The target is a bacterial DUF3303 domain-containing protein. Its site spans a helix, the following loop and a neighboring strand, offering both hydrophobic side chains and exposed backbone.

Target sequence: MILMGTYTMPNDKTEEWKKCMFDLAANPPTEGIKKWQTFSCSYEFGYKGYNLIFTEKGQEDEALLEIAKTMFPLTQIEGTSWKLEPLMTVPDSLKILG

Starting nanobody (VHH): EVQLVESGGGLVQPGRSLTLSCAASGFTISGRIVGWYRQAPGKQRELVAAILRDSTTYADSVKGRFTISRDNAKNSIYLQMNSLRPEDTALYYCAIRRTEDDIWEFSPNEFYWGQGTQVTVSS

Computed backbone of the complex, before any changes:
Amino acid sequence: MILMGTYTMPNDKTEEWKKCMFDLAANPPTEGIKKWQTFSCSYEFGYKGYNLIFTEKGQEDEALLEIAKTMFPLTQIEGTSWKLEPLMTVPDSLKILG
Amino acid sequence: EVQLVESGGGLVQPGRSLTLSCAASGFTISGRIVGWYRQAPGKQRELVAAILRDSTTYADSVKGRFTISRDNAKNSIYLQMNSLRPEDTALYYCAIRRTEDDIWEFSPNEFYWGQGTQVTVSS
Repeated sequence: MILMGTYTMPNDKTEEWKKCMFDLAANPPTEGIKKWQTFSCSYEFGYKGYNLIFTEKGQEDEALLEIAKTMFPLTQIEGTSWKLEPLMTVPDSLKILG
Repeated sequence: EVQLVESGGGLVQPGRSLTLSCAASGFTISGRIVGWYRQAPGKQRELVAAILRDSTTYADSVKGRFTISRDNAKNSIYLQMNSLRPEDTALYYCAIRRTEDDIWEFSPNEFYWGQGTQVTVSS
């Protein structure tokens, strides 16, 4: 499964964000996670993060729990938002669109 | 062969100082993100200090007491630890970013890690 995780965070929470990123770098999520790339940008209301997450085949339930545990400290920062969206590959989209 | 060798740990009384060293071989540390992490029993590794190109960062618990530095000519990084407290007791790890690109992946292979040096602060 391929997931896009998106968070937003206020500009005045930079130190909290930094702590979360360094903690994740040292203690990376592993259960059901094949790959997790992270990127970020500034936007008009603060800071936004994009997380491209690839799960291990047959371990999607474990991966969803691991992602939730991993993101919980960031979601506790006041003013943050978080969403997780499943993505389809082109072959999967063709099965739907015919 | 890539190696990181930490040294300088030991048993010290509260209020004393230690200097930790990490010597790298098999690659050049210049320009890389470098840092010190620590792990107390039953806890996750936590950041102590890091150097990111032109800036440094410290955990709140060590600000003003600890100083990270690097010596590119000796291919080494250091941690000066002053005013040590019992809560600083931990296994201290040198960490140096494996990749030279700016794409962060949260994976076990993102850093080279040393074996750790024990620091114990007790009266």

Every structure and binding effect described here is computed rather than measured. Numbering runs sequentially along each chain, with no antibody scheme, and residues belong to the nanobody unless marked as the target's. The starting design is the first running best.

## Candidate 1

What does W104N/E105W/S107V do? Predicted affinity decreases. In CDR3, Trp104 originally covers target Phe22 and Ala25, while Glu105 hydrogen-bonds to target Gln37. Losing that ring and polar partner may be the cost, but the candidate has no reliable pose to confirm it.

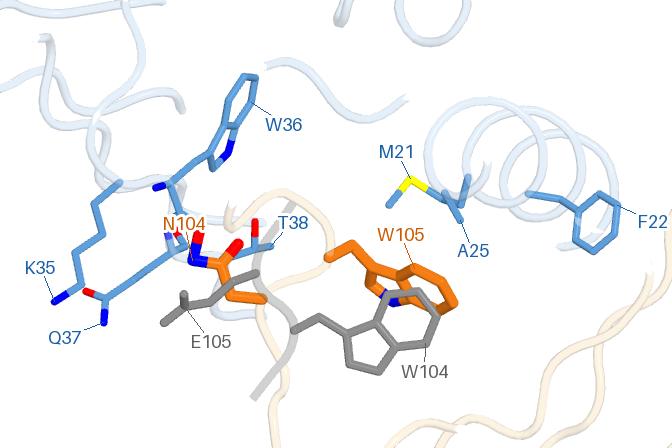
W104N/E105W near target Phe22, Ala25 and Gln37, with old side chains gray, new ones orange and target residues blue. Here and below, any dashes link polar atoms that lie close in one sampled model; the text goes by what most predictions agree on, which may be fewer bonds.

## Candidate 2

How does L52M/P108Y fare? It is computed to be unfavorable. In the running best, Leu52 rests on target Phe22 and Pro108 on target Pro28. The new placement is uncertain, though replacing a rigid proline could loosen CDR3.

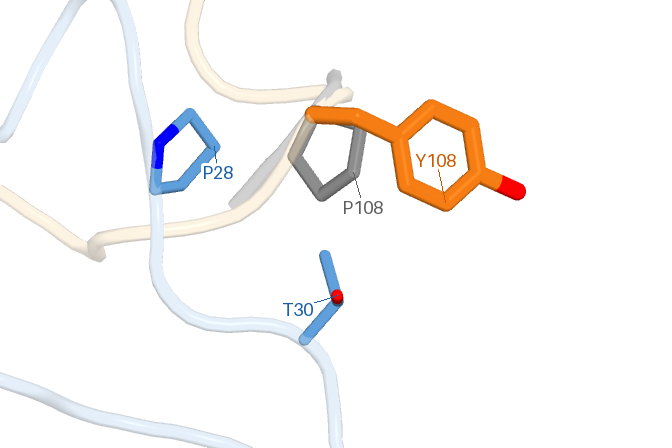
P108Y beside target Pro28 and Thr30.

## Candidate 3

What follows from L52I/F106D/F111W? Computed binding goes down sharply. Phe106 normally lies among target Leu24, Ala25, Trp36 and Thr38. Burying a charged aspartate in this largely nonpolar patch is probably costly, although no dependable pose emerges and the other mutations may contribute.

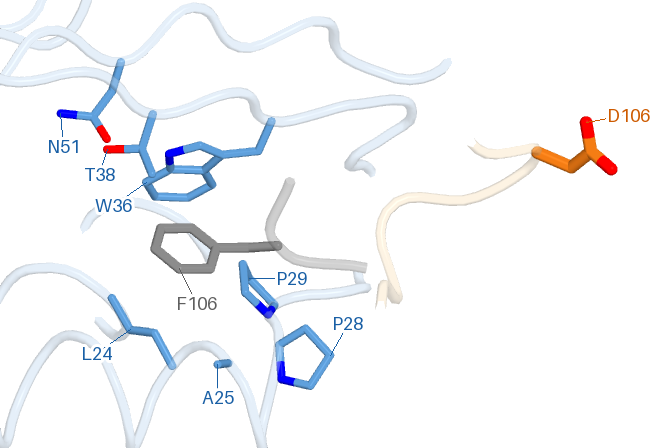
F106D, laid onto the earlier pose, among target Leu24, Ala25, Trp36 and Thr38.

## Candidate 4

Does E105N/F106I change anything? Predicted affinity stays about the same. Asn105 loses the hydrogen bond to target Gln37, and Ile106 meets target Leu24 and Pro28 without the backbone bond to target Trp36. A shifted pose brings Ile33 onto target Ala25 and Ala26, perhaps compensating.

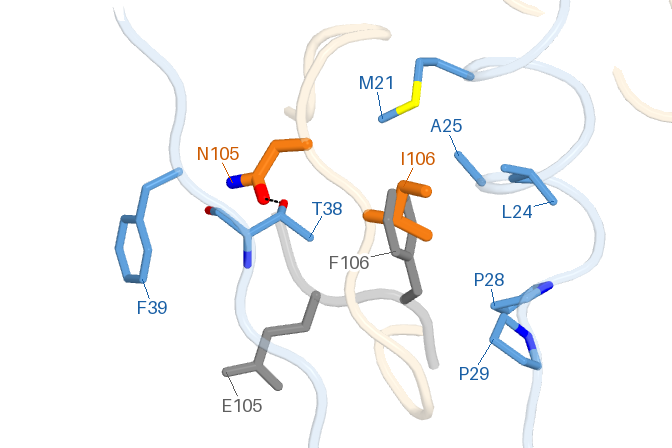
E105N/F106I near target Leu24, Pro28 and Thr38.

## Candidate 5

What about E105D/F106I/F111I? Computed binding goes down, and the pose is unresolved. Because candidate 4 tolerates Ile106, suspicion falls on the shorter reach of Asp105 toward target Gln37 or the removal of the Phe111 ring from target Ala25.

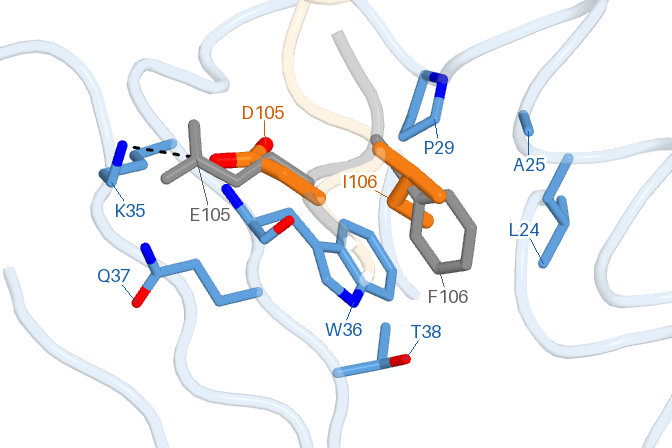
E105D/F106I near target Leu24, Trp36 and Gln37.

## Candidate 6

How does A50L/F106Y/P108K compare? Predicted affinity decreases greatly. Little Ala50 already touches target Phe22, so leucine may crowd that ring. Without a trustworthy pose, this cannot be separated from the CDR3 changes.

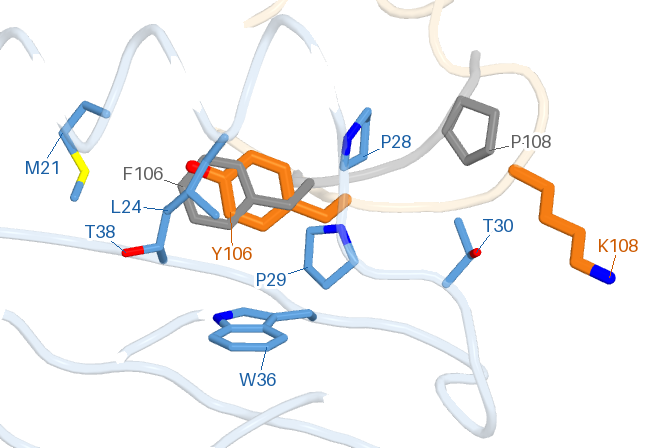
F106Y/P108K near target Leu24, Pro28, Thr30 and Trp36.

## Candidate 7

What happens with F106Y/P108R? Computed binding is essentially unchanged. As the pose shifts, Tyr106 keeps the phenylalanine's contacts and adds target Pro28 and Pro29, while Arg108 lies against target Thr30. Tyrosine thus appears to fit, pointing to Leu50 or Lys108 as the trouble in candidate 6.

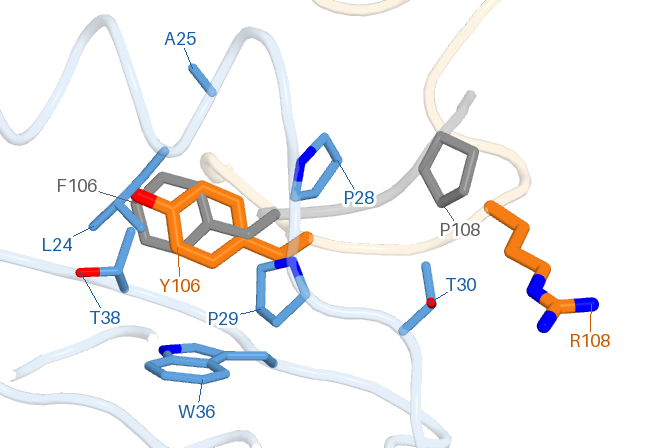
F106Y/P108R beside target Pro28, Pro29, Thr30 and Trp36.

## Candidate 8

What is the effect of A50W/T57D/P108F? The combination is computed to be unfavorable. Ala50 and Thr57 both border target Phe22 beforehand, with Thr57 also hydrogen-bonding to target Lys18. Added bulk and charge may suit that ring poorly, but the new contacts are unknown.

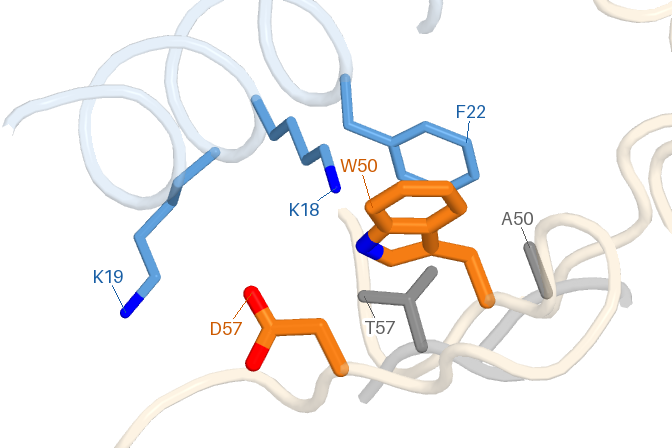
A50W/T57D near target Lys18, Lys19 and Phe22.

## Candidate 9

Where does T57W/S107Y/F111V lead? Predicted affinity decreases. Tryptophan removes the hydroxyl available to target Lys18, and valine offers target Ala25 less surface than Phe111 does. Either could matter, though no settled pose supports a choice.

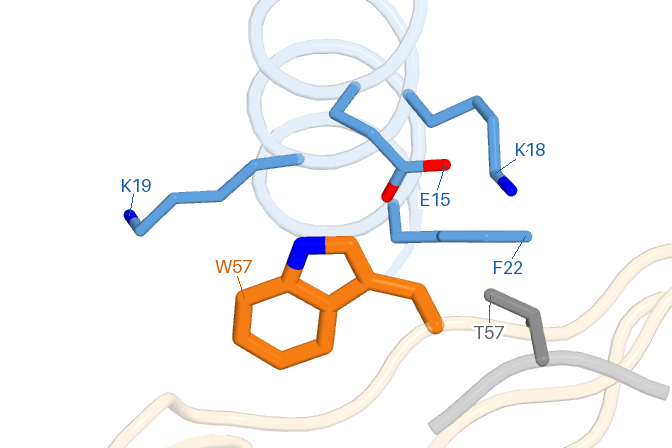
T57W near target Glu15, Lys18, Lys19 and Phe22.

## Candidate 10

How does L52Y/F106W/S107T turn out? Predicted affinity holds roughly level. Tyr52 stays on target Phe22, Trp106 extends to target Met21, Pro28 and Pro29, and Thr107 meets target Lys35. Meanwhile Gln44 and Arg45 lose contacts with target Asn27, possibly offsetting the added packing.

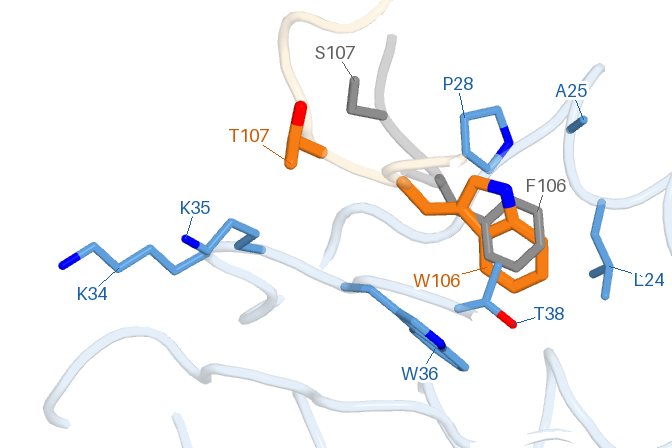
F106W/S107T near target Leu24, Pro28, Lys35 and Trp36.

## Candidate 11

Does S55T/N109D/E110G matter? Computed binding hardly moves. None of the original residues steadily engages the target. In a shifted pose Thr55 reaches target Phe22, while Asp109 and Gly110 remain uninvolved. The starting design is still the running best.

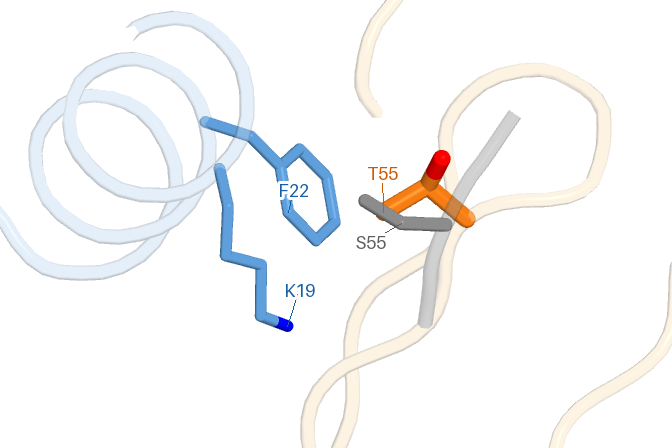
S55T near target Lys19 and Phe22, with the old binder laid onto the new pose.

## Candidate 12

What comes of I103W/W104F/N109D? Predicted affinity increases, making this the running best. Positions 103 and 104 effectively trade partners. Ile103 lies on target Phe39, whereas Trp103 covers target Met21, Phe22 and Ala25. Phe104 leaves that helix for target Gln37 and Phe39, keeping the backbone bond to target Thr38. Since Asp109 makes no lasting contact, having a ring on both helix and strand is the likelier explanation.

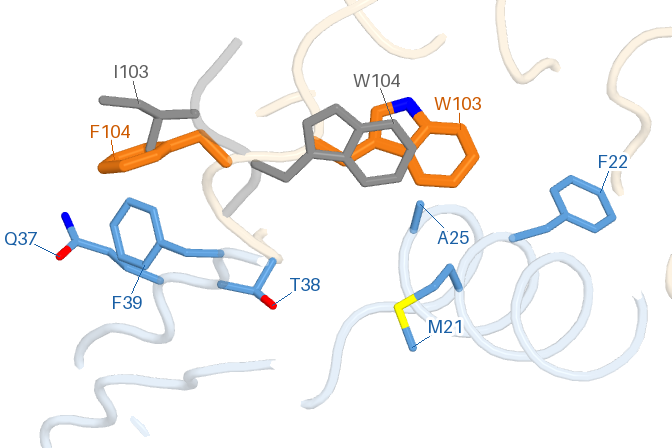
I103W/W104F among target Met21, Phe22, Ala25, Gln37 and Phe39.

## Candidate 13

What does I51D/T56N/F111I do to this design? Computed binding goes down. Asp51 and Asn56 give up only glancing contacts. Phe111, now against target Ala26 and Pro28, becomes an isoleucine on target Ala25, and Ile33 loses its packing on the helix. That rearrangement may be responsible, or charge at position 51 may disturb the nanobody's fold.

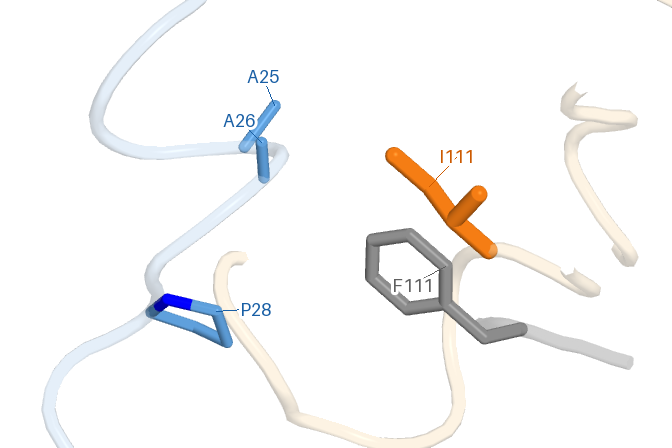
F111I beside target Ala25, Ala26 and Pro28.

## Candidate 14

How about A50N/T56E/P108W? It is computed to be strongly unfavorable. A larger, polar residue replaces Ala50 beside target Phe22, and a bulky ring replaces Pro108, now resting on target Thr30. Crowding is plausible at either spot, but the complex cannot be modelled with confidence.

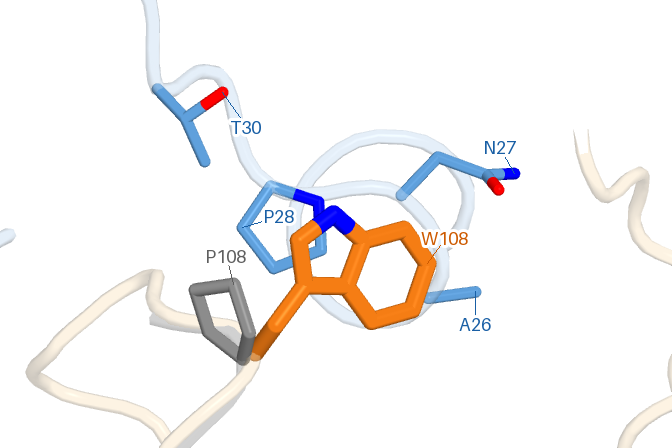
P108W near target Ala26, Asn27, Pro28 and Thr30.

## Candidate 15

What results from L52Y/T99D/F106L? Computed binding goes up, and these mutations join the running best. Leu106 lets go of target Ala25 but retains target Leu24, Trp36 and Thr38, backbone bond included. Tyr52 takes over the contact with target Phe22, and Asp99 has no steady partner. Glu105 regains its hydrogen bond to target Gln37, suggesting that CDR3 sits better along the strand, though no single mutation can be credited.

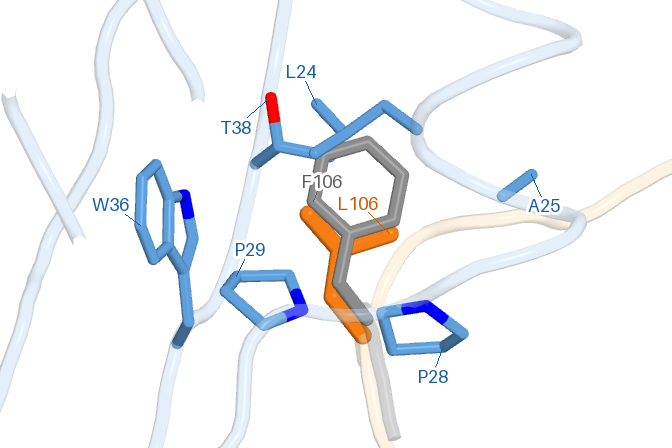
F106L among target Leu24, Pro29, Trp36 and Thr38.

## Candidate 16

How does T56I/R97L perform? It is computed to be favorable and becomes the running best. Ile56 only grazes target Lys18, and Leu97 loses the arginine's faint contact with target Ala25, so direct contacts do not explain the gain. It may come from the shifted pose, in which Tyr37 presses against target Phe22 and Ala26 and hydrogen-bonds to the former's backbone.

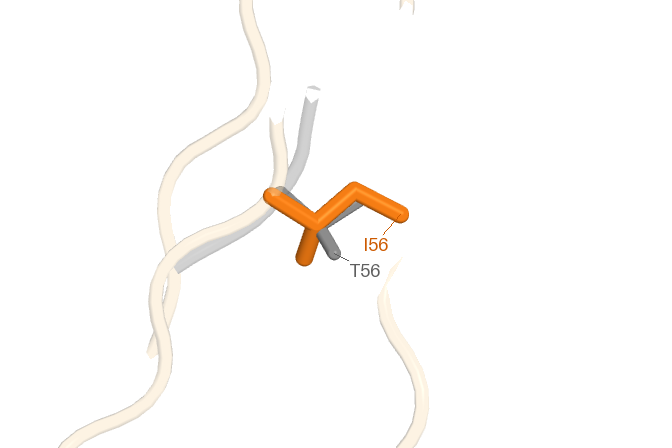
T56I, with the old binder laid onto the new pose and no target residue close enough to draw.

## Candidate 17

What does Y52A/R53G/E100K bring? Predicted affinity is about unchanged, so the running best stands. Tyr52 no longer steadily touches the target in this pose, nor do Arg53 and Glu100, which probably explains the tolerance. Ala52 merely brushes target Phe22.

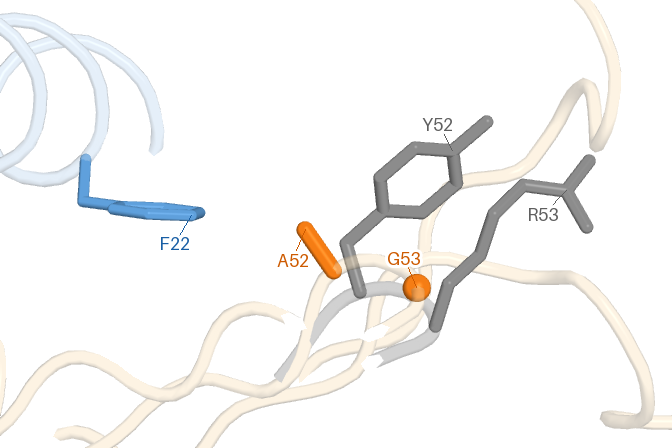
Y52A/R53G near target Phe22.

## What the target wants

Candidate 16 is the overall best, carrying L52Y/T56I/R97L/T99D/I103W/W104F/F106L/N109D. Its predicted affinity is far above that of the start, and its interface is confidently modelled.

Final sequence: EVQLVESGGGLVQPGRSLTLSCAASGFTISGRIVGWYRQAPGKQRELVAAIYRDSITYADSVKGRFTISRDNAKNSIYLQMNSLRPEDTALYYCAILRDEDDWFELSPDEFYWGQGTQVTVSS

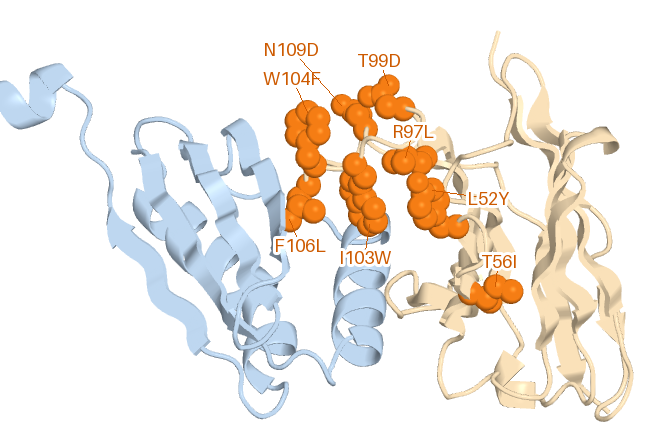
The final complex, with the target pale blue, the binder pale orange and side chains that differ from the start as orange spheres.

The predictions favor a CDR3 that pairs with the target strand, using the backbone at positions 104 and 106 to bond with target Thr38 and Trp36. They favor a large aromatic at 103 over the helix, phenylalanine at 104 against target Phe39, and a hydrogen-bonding glutamate at 105 for target Gln37. Position 106 suits a hydrophobic side chain, with leucine in the best design and aromatics tolerated.

Target Phe22 is the other center, enclosed by Ile33, Tyr37, Leu47, Ala50, Thr57 and Trp103. Nearby, Gln44, Arg45 and Trp113 hold target Ala26 and Asn27, while Asp60 forms a salt bridge with target Lys19.

The predictions also favor keeping small residues at 50 and 57 and phenylalanine at 111, and avoiding aspartate at 106 and aromatics at 108. Each of these preferences is inferred from mutations made in combination.